# Mutating a helical minibinder against a DUF465 protein

The starting design was an 88-residue helical minibinder, modeled against a DUF465 domain-containing protein from Deltaproteobacteria bacterium RBG_13_65_10.

Target: MDAKDEALIAEVAKENEELKKLWEEHLEYKRKIGNLDGRPYLTAEQEIERKRLQKYKLAGKDRIEEIVRPYRQ

Starting binder: SLLEKVKELFKVKDDKEKIKILEEILKEAKELKKNGEIPDYVKELYMGIKEFVNNIDDNAPRKLIELADDVRQVFNEMYGIYLEQQNQ

Predicted structure:
Amino acid sequence: MDAKDEALIAEVAKENEELKKLWEEHLEYKRKIGNLDGRPYLTAEQEIERKRLQKYKLAGKDRIEEIVRPYRQ
Amino acid sequence: SLLEKVKELFKVKDDKEKIKILEEILKEAKELKKNGEIPDYVKELYMGIKEFVNNIDDNAPRKLIELADDVRQVFNEMYGIYLEQQNQ
């Protein structure tokens, strides 16, 4: 993730509660995926969870981009 | 080999070419898993694809992200089978 993008997100989030929530969720999904990927391998249940987290992370990122796009130079 | 194809992912810069390589890997890996033919080097395959997935740009094409993750999952399953075989 580009540091310039993160700074823009942080600035817009001060005035946009939807973006703030989406960004917090994005960071949490990223953390949870990272924890799973630190394991030697994943069980079938852990693979299901990882796929759900990835799906939500990507959908949230799409929404974040929609909100942020008007603020880009 | 699968291992050479995984290594090729790190040399290729074009996302469309990465997608083609991942599709080949996925097809071959699924066939090997279906036939119970788990390579001795499956741990290296799994570690390689995990590194590739971890380094994918958040702005990469969605198909690239999803295909790489599908390969990771198949290699994870193969690696799990391999480890069970070693514990007998």

The binder's fourth helix lay along the target. At one end, binder R62 and I65 rested on target L58, while the preceding loop reached target M1 and K61. In the middle, binder D69, D70 and R72 formed salt bridges with target R50, K51 and E47, respectively. At the other end, binder N76, Y79 and L83 gathered around Y41 in a target loop, joined by Y46 and K50 from the binder's third helix.

A script chose the mutations, applying each round to the best design so far, called the template. All structures and binding effects described here were computed, and none has been tested in the lab.

## Round 1: V53E, R62L and N76A

With V53E, R62L and N76A, predicted binding was much weaker. Binder R62 had formed a salt bridge with target D62, and binder N76 had hydrogen-bonded to target E47 and the L42 backbone. Leucine and alanine side chains can do neither, while V53E added charge where the binder had only grazed target R50. The variant had no reliable placement, and the three effects could not be separated.

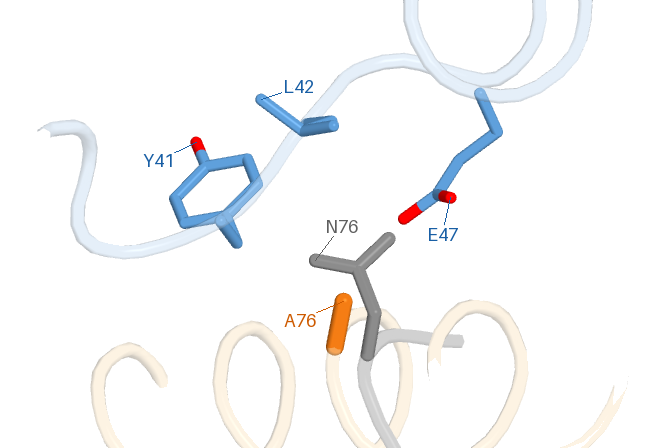
N76A near target Y41, L42 and E47, with the old side chain gray, the new one orange and target residues blue. The close-ups each come from a single predicted structure, whose polar contacts are dashed; the text goes by what most predictions agree on, which may be fewer bonds.

## Round 2: Y46F

Y46F left predicted affinity essentially unchanged. Phenylalanine in the binder's third helix leaned on target Y41 just as tyrosine had, suggesting that the hydroxyl contributed little. The starting design remained the template.

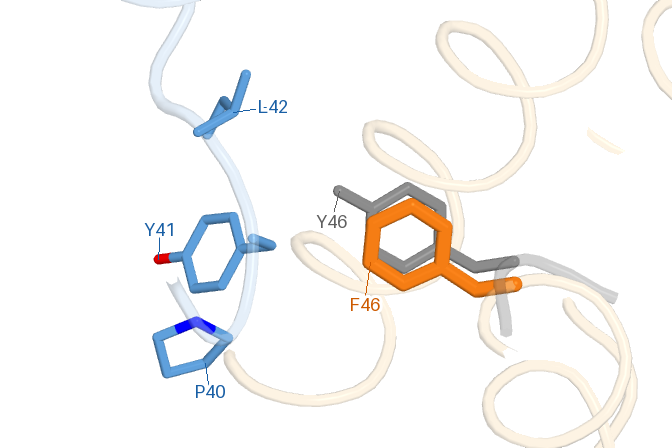
Y46F beside target P40, Y41 and L42.

## Round 3: Y46F, Y79F and L83M

The combination of Y46F, Y79F and L83M was favored by the calculation and became the template. All three binder positions still touched target Y41, and binder D69 gained a hydrogen bond to target Q54. Since Y46F alone had been neutral, the benefit probably involved one or both of the others. A less polar ring and a flexible methionine may fit the target's tyrosine better.

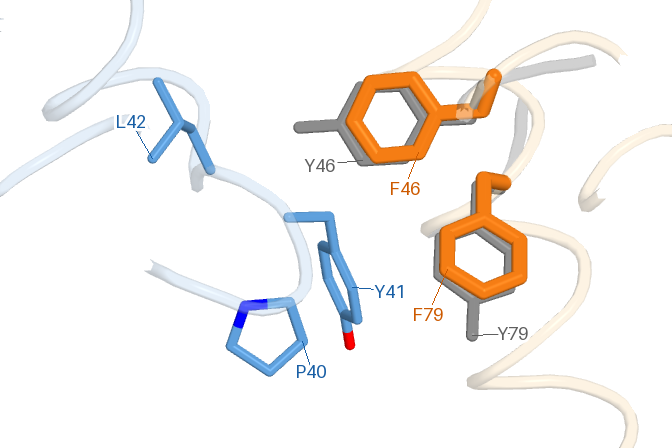
Y46F and Y79F with target P40, Y41 and L42.

## Round 4: R62E, Q73R and N76L

Predicted affinity fell sharply with R62E, Q73R and N76L. No dependable complex emerged, but the old contacts suggested several problems. R62E put a negative charge where the binder had paired with target D62, and N76L removed the amide that bonded to target L42 and E47. Q73R replaced a neutral residue resting on target E47 with a bulkier, positive one.

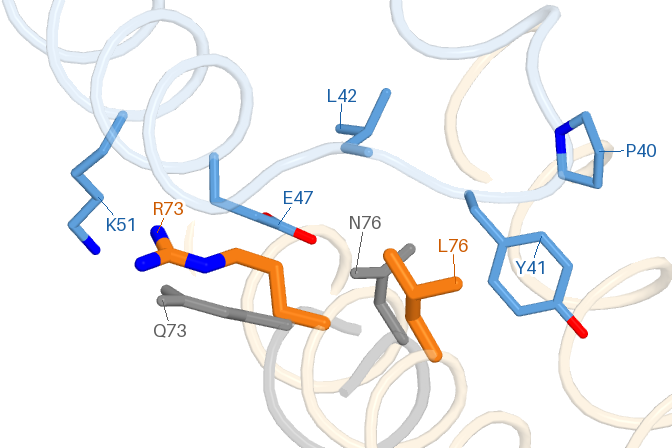
N76L and Q73R with target P40, Y41, L42, E47 and K51.

## Round 5: K50V, R72Y and M83Y

The calculation strongly disfavored K50V, R72Y and M83Y together. Binder R72 had paired with target E47, a salt bridge that tyrosine cannot make. The other mutations shortened binder K50, which lightly touched target D37, R39 and P40, and put a rigid ring where binder M83 had met target Y41. With the binding pose uncertain, any of them could have contributed.

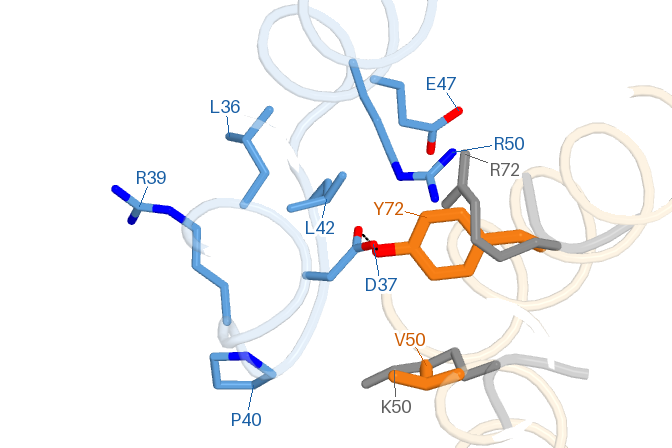
R72Y and K50V with target L36, D37, R39, P40, L42, E47 and R50.

## Round 6: K50Y

K50Y on its own made predicted binding much weaker. The binder's lysine had only brushed the target in this template, yet replacing it left no convincing pose. In the starting design it had hydrogen-bonded to the backbone of target D37 and R39. A slender, positive side chain may suit those carbonyls in a way that a bulky ring does not.

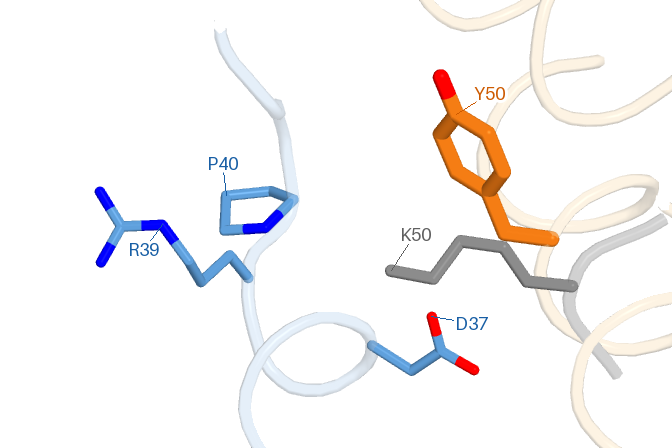
K50Y near target D37, R39 and P40.

## Round 7: F46G

Predicted affinity was higher with F46G, which was carried into the template. Glycine gave up the contact with target Y41, while far along the interface binder D58 gained a hydrogen bond to target H26. Neither tyrosine nor phenylalanine seemed necessary at binder position 46. Removing the ring may have let the binder settle differently, though the local contacts did not explain the gain.

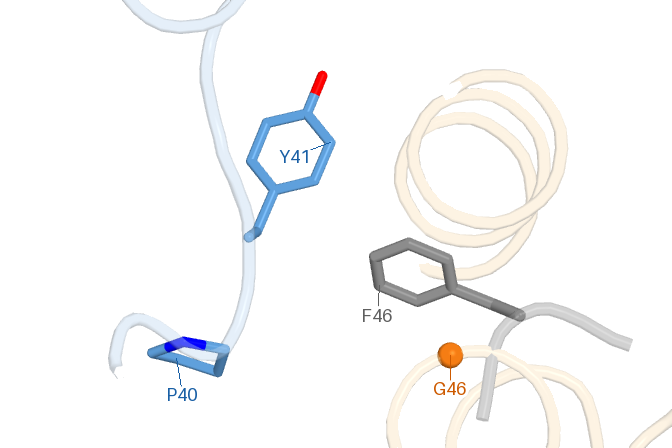
F46G beside target P40 and Y41.

## Round 8: I19E

I19E made no appreciable difference to predicted binding. This position in the binder's second helix had no lasting contact with the target as either isoleucine or glutamate, and the mutation was not kept.

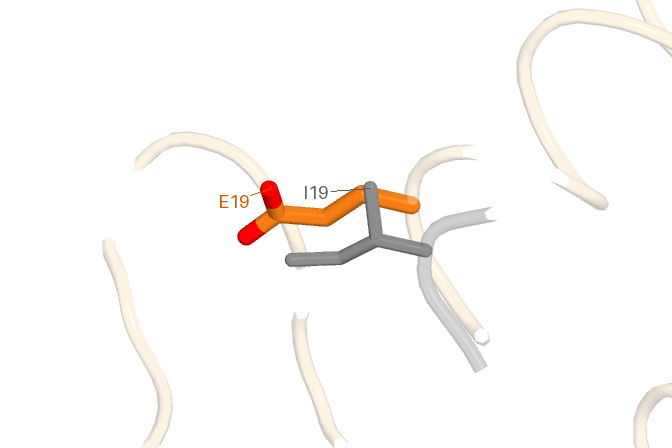
I19E, with no target residue close enough to be drawn.

## Round 9: V12I, N55K and Q73E

V12I, N55K and Q73E together gave much lower predicted affinity. Binder positions 12 and 55 stayed out of steady contact with the target. Binder Q73 had rested against target E47, and its replacement formed a salt bridge with target K51 but also brought a negative charge close to E47. That repulsion may have outweighed the new pairing, although Q73E was not tried alone.

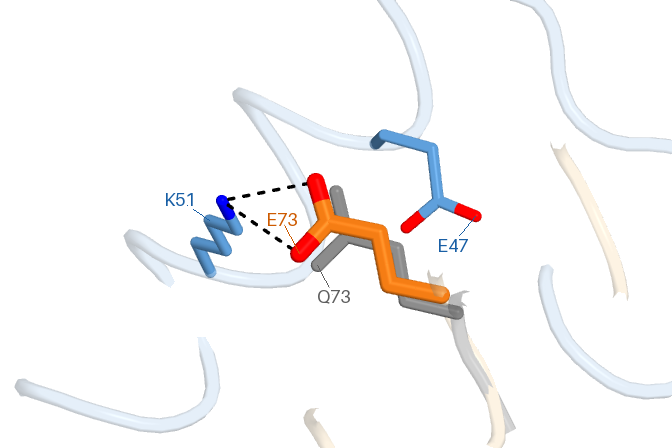
Q73E with target E47 and K51.

## Round 10: R62Q

The single mutation R62Q was heavily disfavored by the calculation. At the beginning of the binder's fourth helix, arginine had lain against target L58, hydrogen-bonded to its backbone and paired with target D62. The shorter, neutral glutamine held none of these contacts. Binder D58 also lost target H26, and binder Q73 lost target E47, suggesting that the arginine steadied much of the interface.

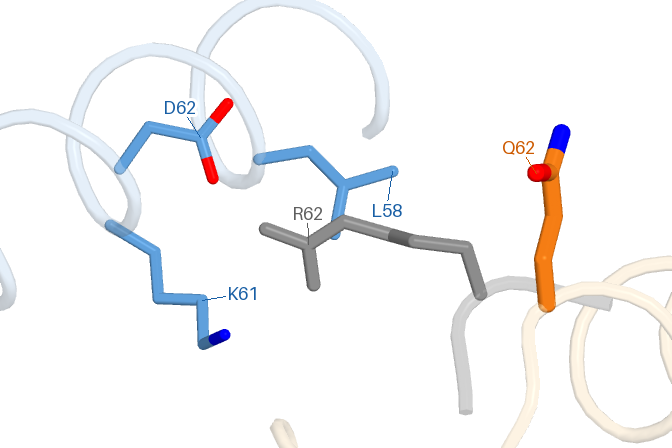
R62Q near target L58, K61 and D62.

## Round 11: K50F, V53H and N76V

Predicted binding weakened greatly with K50F, V53H and N76V, and no trustworthy pose remained. In this template, binder K50 had bonded to the backbone of target D37 and R39, and binder N76 to target L42 and E47. Hydrophobic side chains cannot replace those hydrogen bonds. V53H also added bulk near target R50, so no single cause could be assigned.

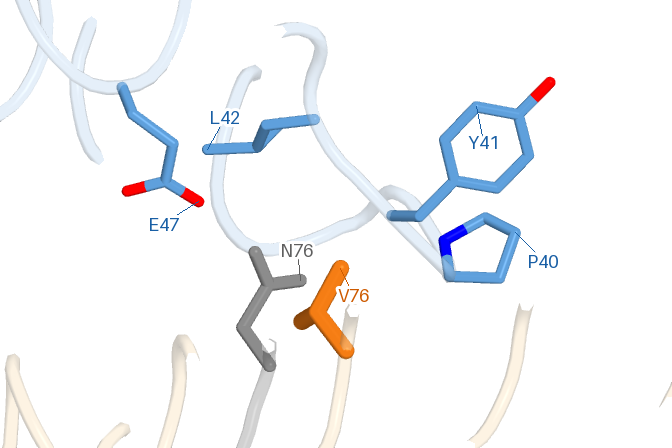
N76V with target P40, Y41, L42 and E47.

## Round 12: V53A, R62F and R72A

Combining V53A, R62F and R72A led to far lower predicted affinity and an uncertain binding mode. Binder V53 had scarcely reached target R50, but the two binder arginines had formed salt bridges with target D62 and E47. Losing those charges was the likelier explanation, consistent with the effect of R62Q.

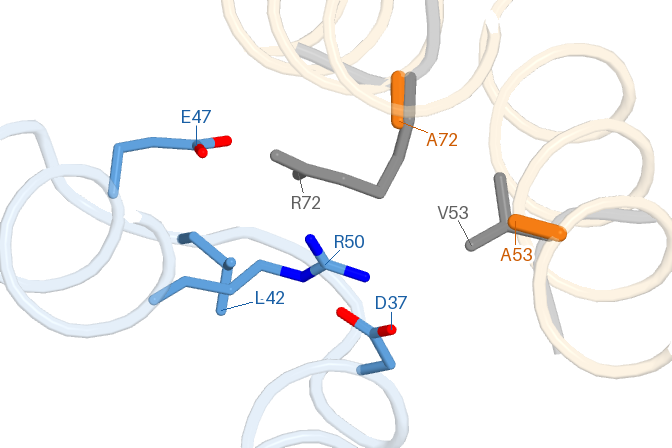
R72A and V53A, with the variant laid onto the earlier design's pose, near target D37, L42, E47 and R50.

## Round 13: N55K

With N55K alone, predicted binding stayed about the same, and so did the template. Neither side chain at this position in the binder's third helix engaged the target. That strengthened the suspicion that Q73E drove the loss in round 9, without ruling out V12I or a combined effect.

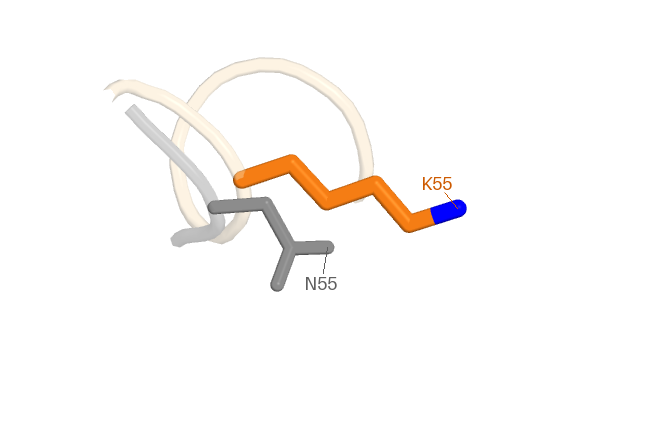
N55K, with no target residue near enough to be shown.

## Round 14: R72L

R72L produced much weaker predicted binding. Binder R72 had lain against target R50, despite their like charges, while pairing with target E47. Leucine removed both the repulsion and the salt bridge, and the binder could no longer be placed reliably. The attraction to E47 apparently mattered more, which also fit the rounds containing R72Y and R72A.

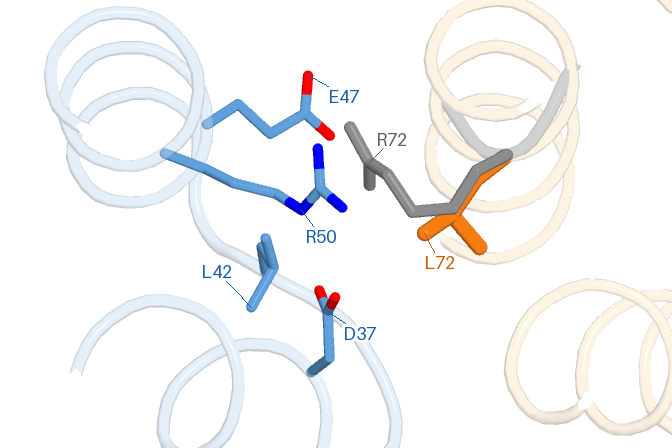
R72L with target D37, L42, E47 and R50.

## Round 15: K18F, N54A and N59D

K18F, N54A and N59D gave stronger predicted binding, and all three entered the template. In the binder's loop, N59 had hydrogen-bonded to target D5 and K61. Aspartate made a salt bridge with K61, although it sat near the acidic target residues D5 and E65, and binder D58 lost touch with target M1. The salt bridge was a plausible benefit, but binder positions 18 and 54, which had no steady target contacts, could have helped indirectly.

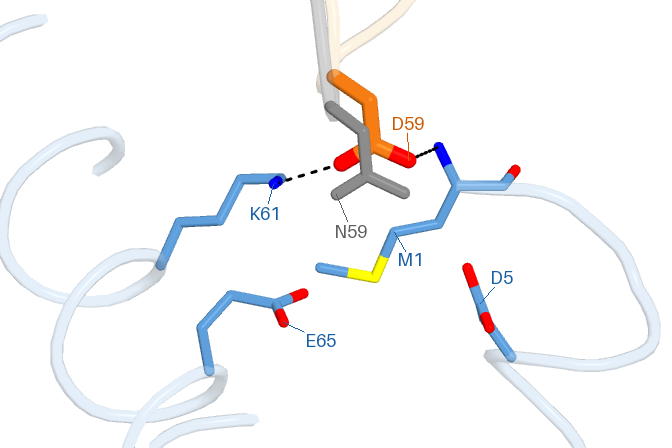
N59D among target M1, D5, K61 and E65.

## Round 16: D69E

Predicted affinity was much lower with D69E. Both aspartate and glutamate at this position in the binder's fourth helix formed a salt bridge with target R50, so the contacts did not account for the drop. The extra methylene may have made the pairing geometrically less comfortable.

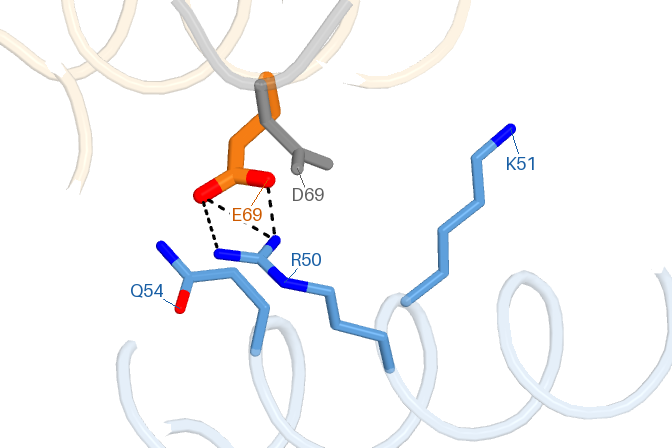
D69E near target R50, K51 and Q54.

## What this target asks of a binder

The best design came from round 15. It differed from the start by K18F, Y46G, N54A, N59D, Y79F and L83M, and had much stronger predicted binding and a confidently modeled interface.

Final binder: SLLEKVKELFKVKDDKEFIKILEEILKEAKELKKNGEIPDYVKELGMGIKEFVANIDDDAPRKLIELADDVRQVFNEMFGIYMEQQNQ

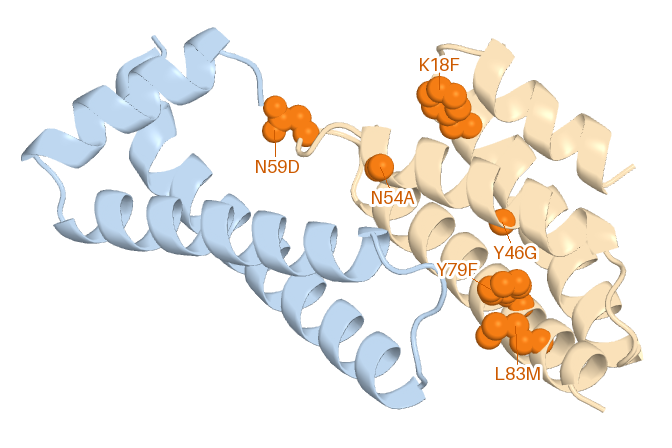
The whole final complex, with the target pale blue, the binder pale orange and side chains that differ from the start shown as orange spheres.

The predictions favored precisely placed charges. The clearest evidence came from single mutations of binder R62, facing target L58 and D62; binder R72, facing target E47; binder D69, facing target R50; and binder K50, reaching the target backbone at R39. Long, positive side chains were preferred at 50, 62 and 72, and the shorter acid at 69.

The evidence was less direct elsewhere. The favored design kept neutral amides at binder Q73 and N76 beside target E47, with N76 also bonding to the target L42 backbone. Hydrophobic binder F79 and M83 covered target Y41, and binder I65 rested on target L58. In the binder's loop, D58 paired with target K30 and K57, and D59 with target K61.

The calculations argued against trading the charged anchors for neutral or hydrophobic residues, lengthening binder D69 or keeping a ring at binder position 46. More tentatively, they also disfavored an acid at binder position 73 and the loss of the amide at 76.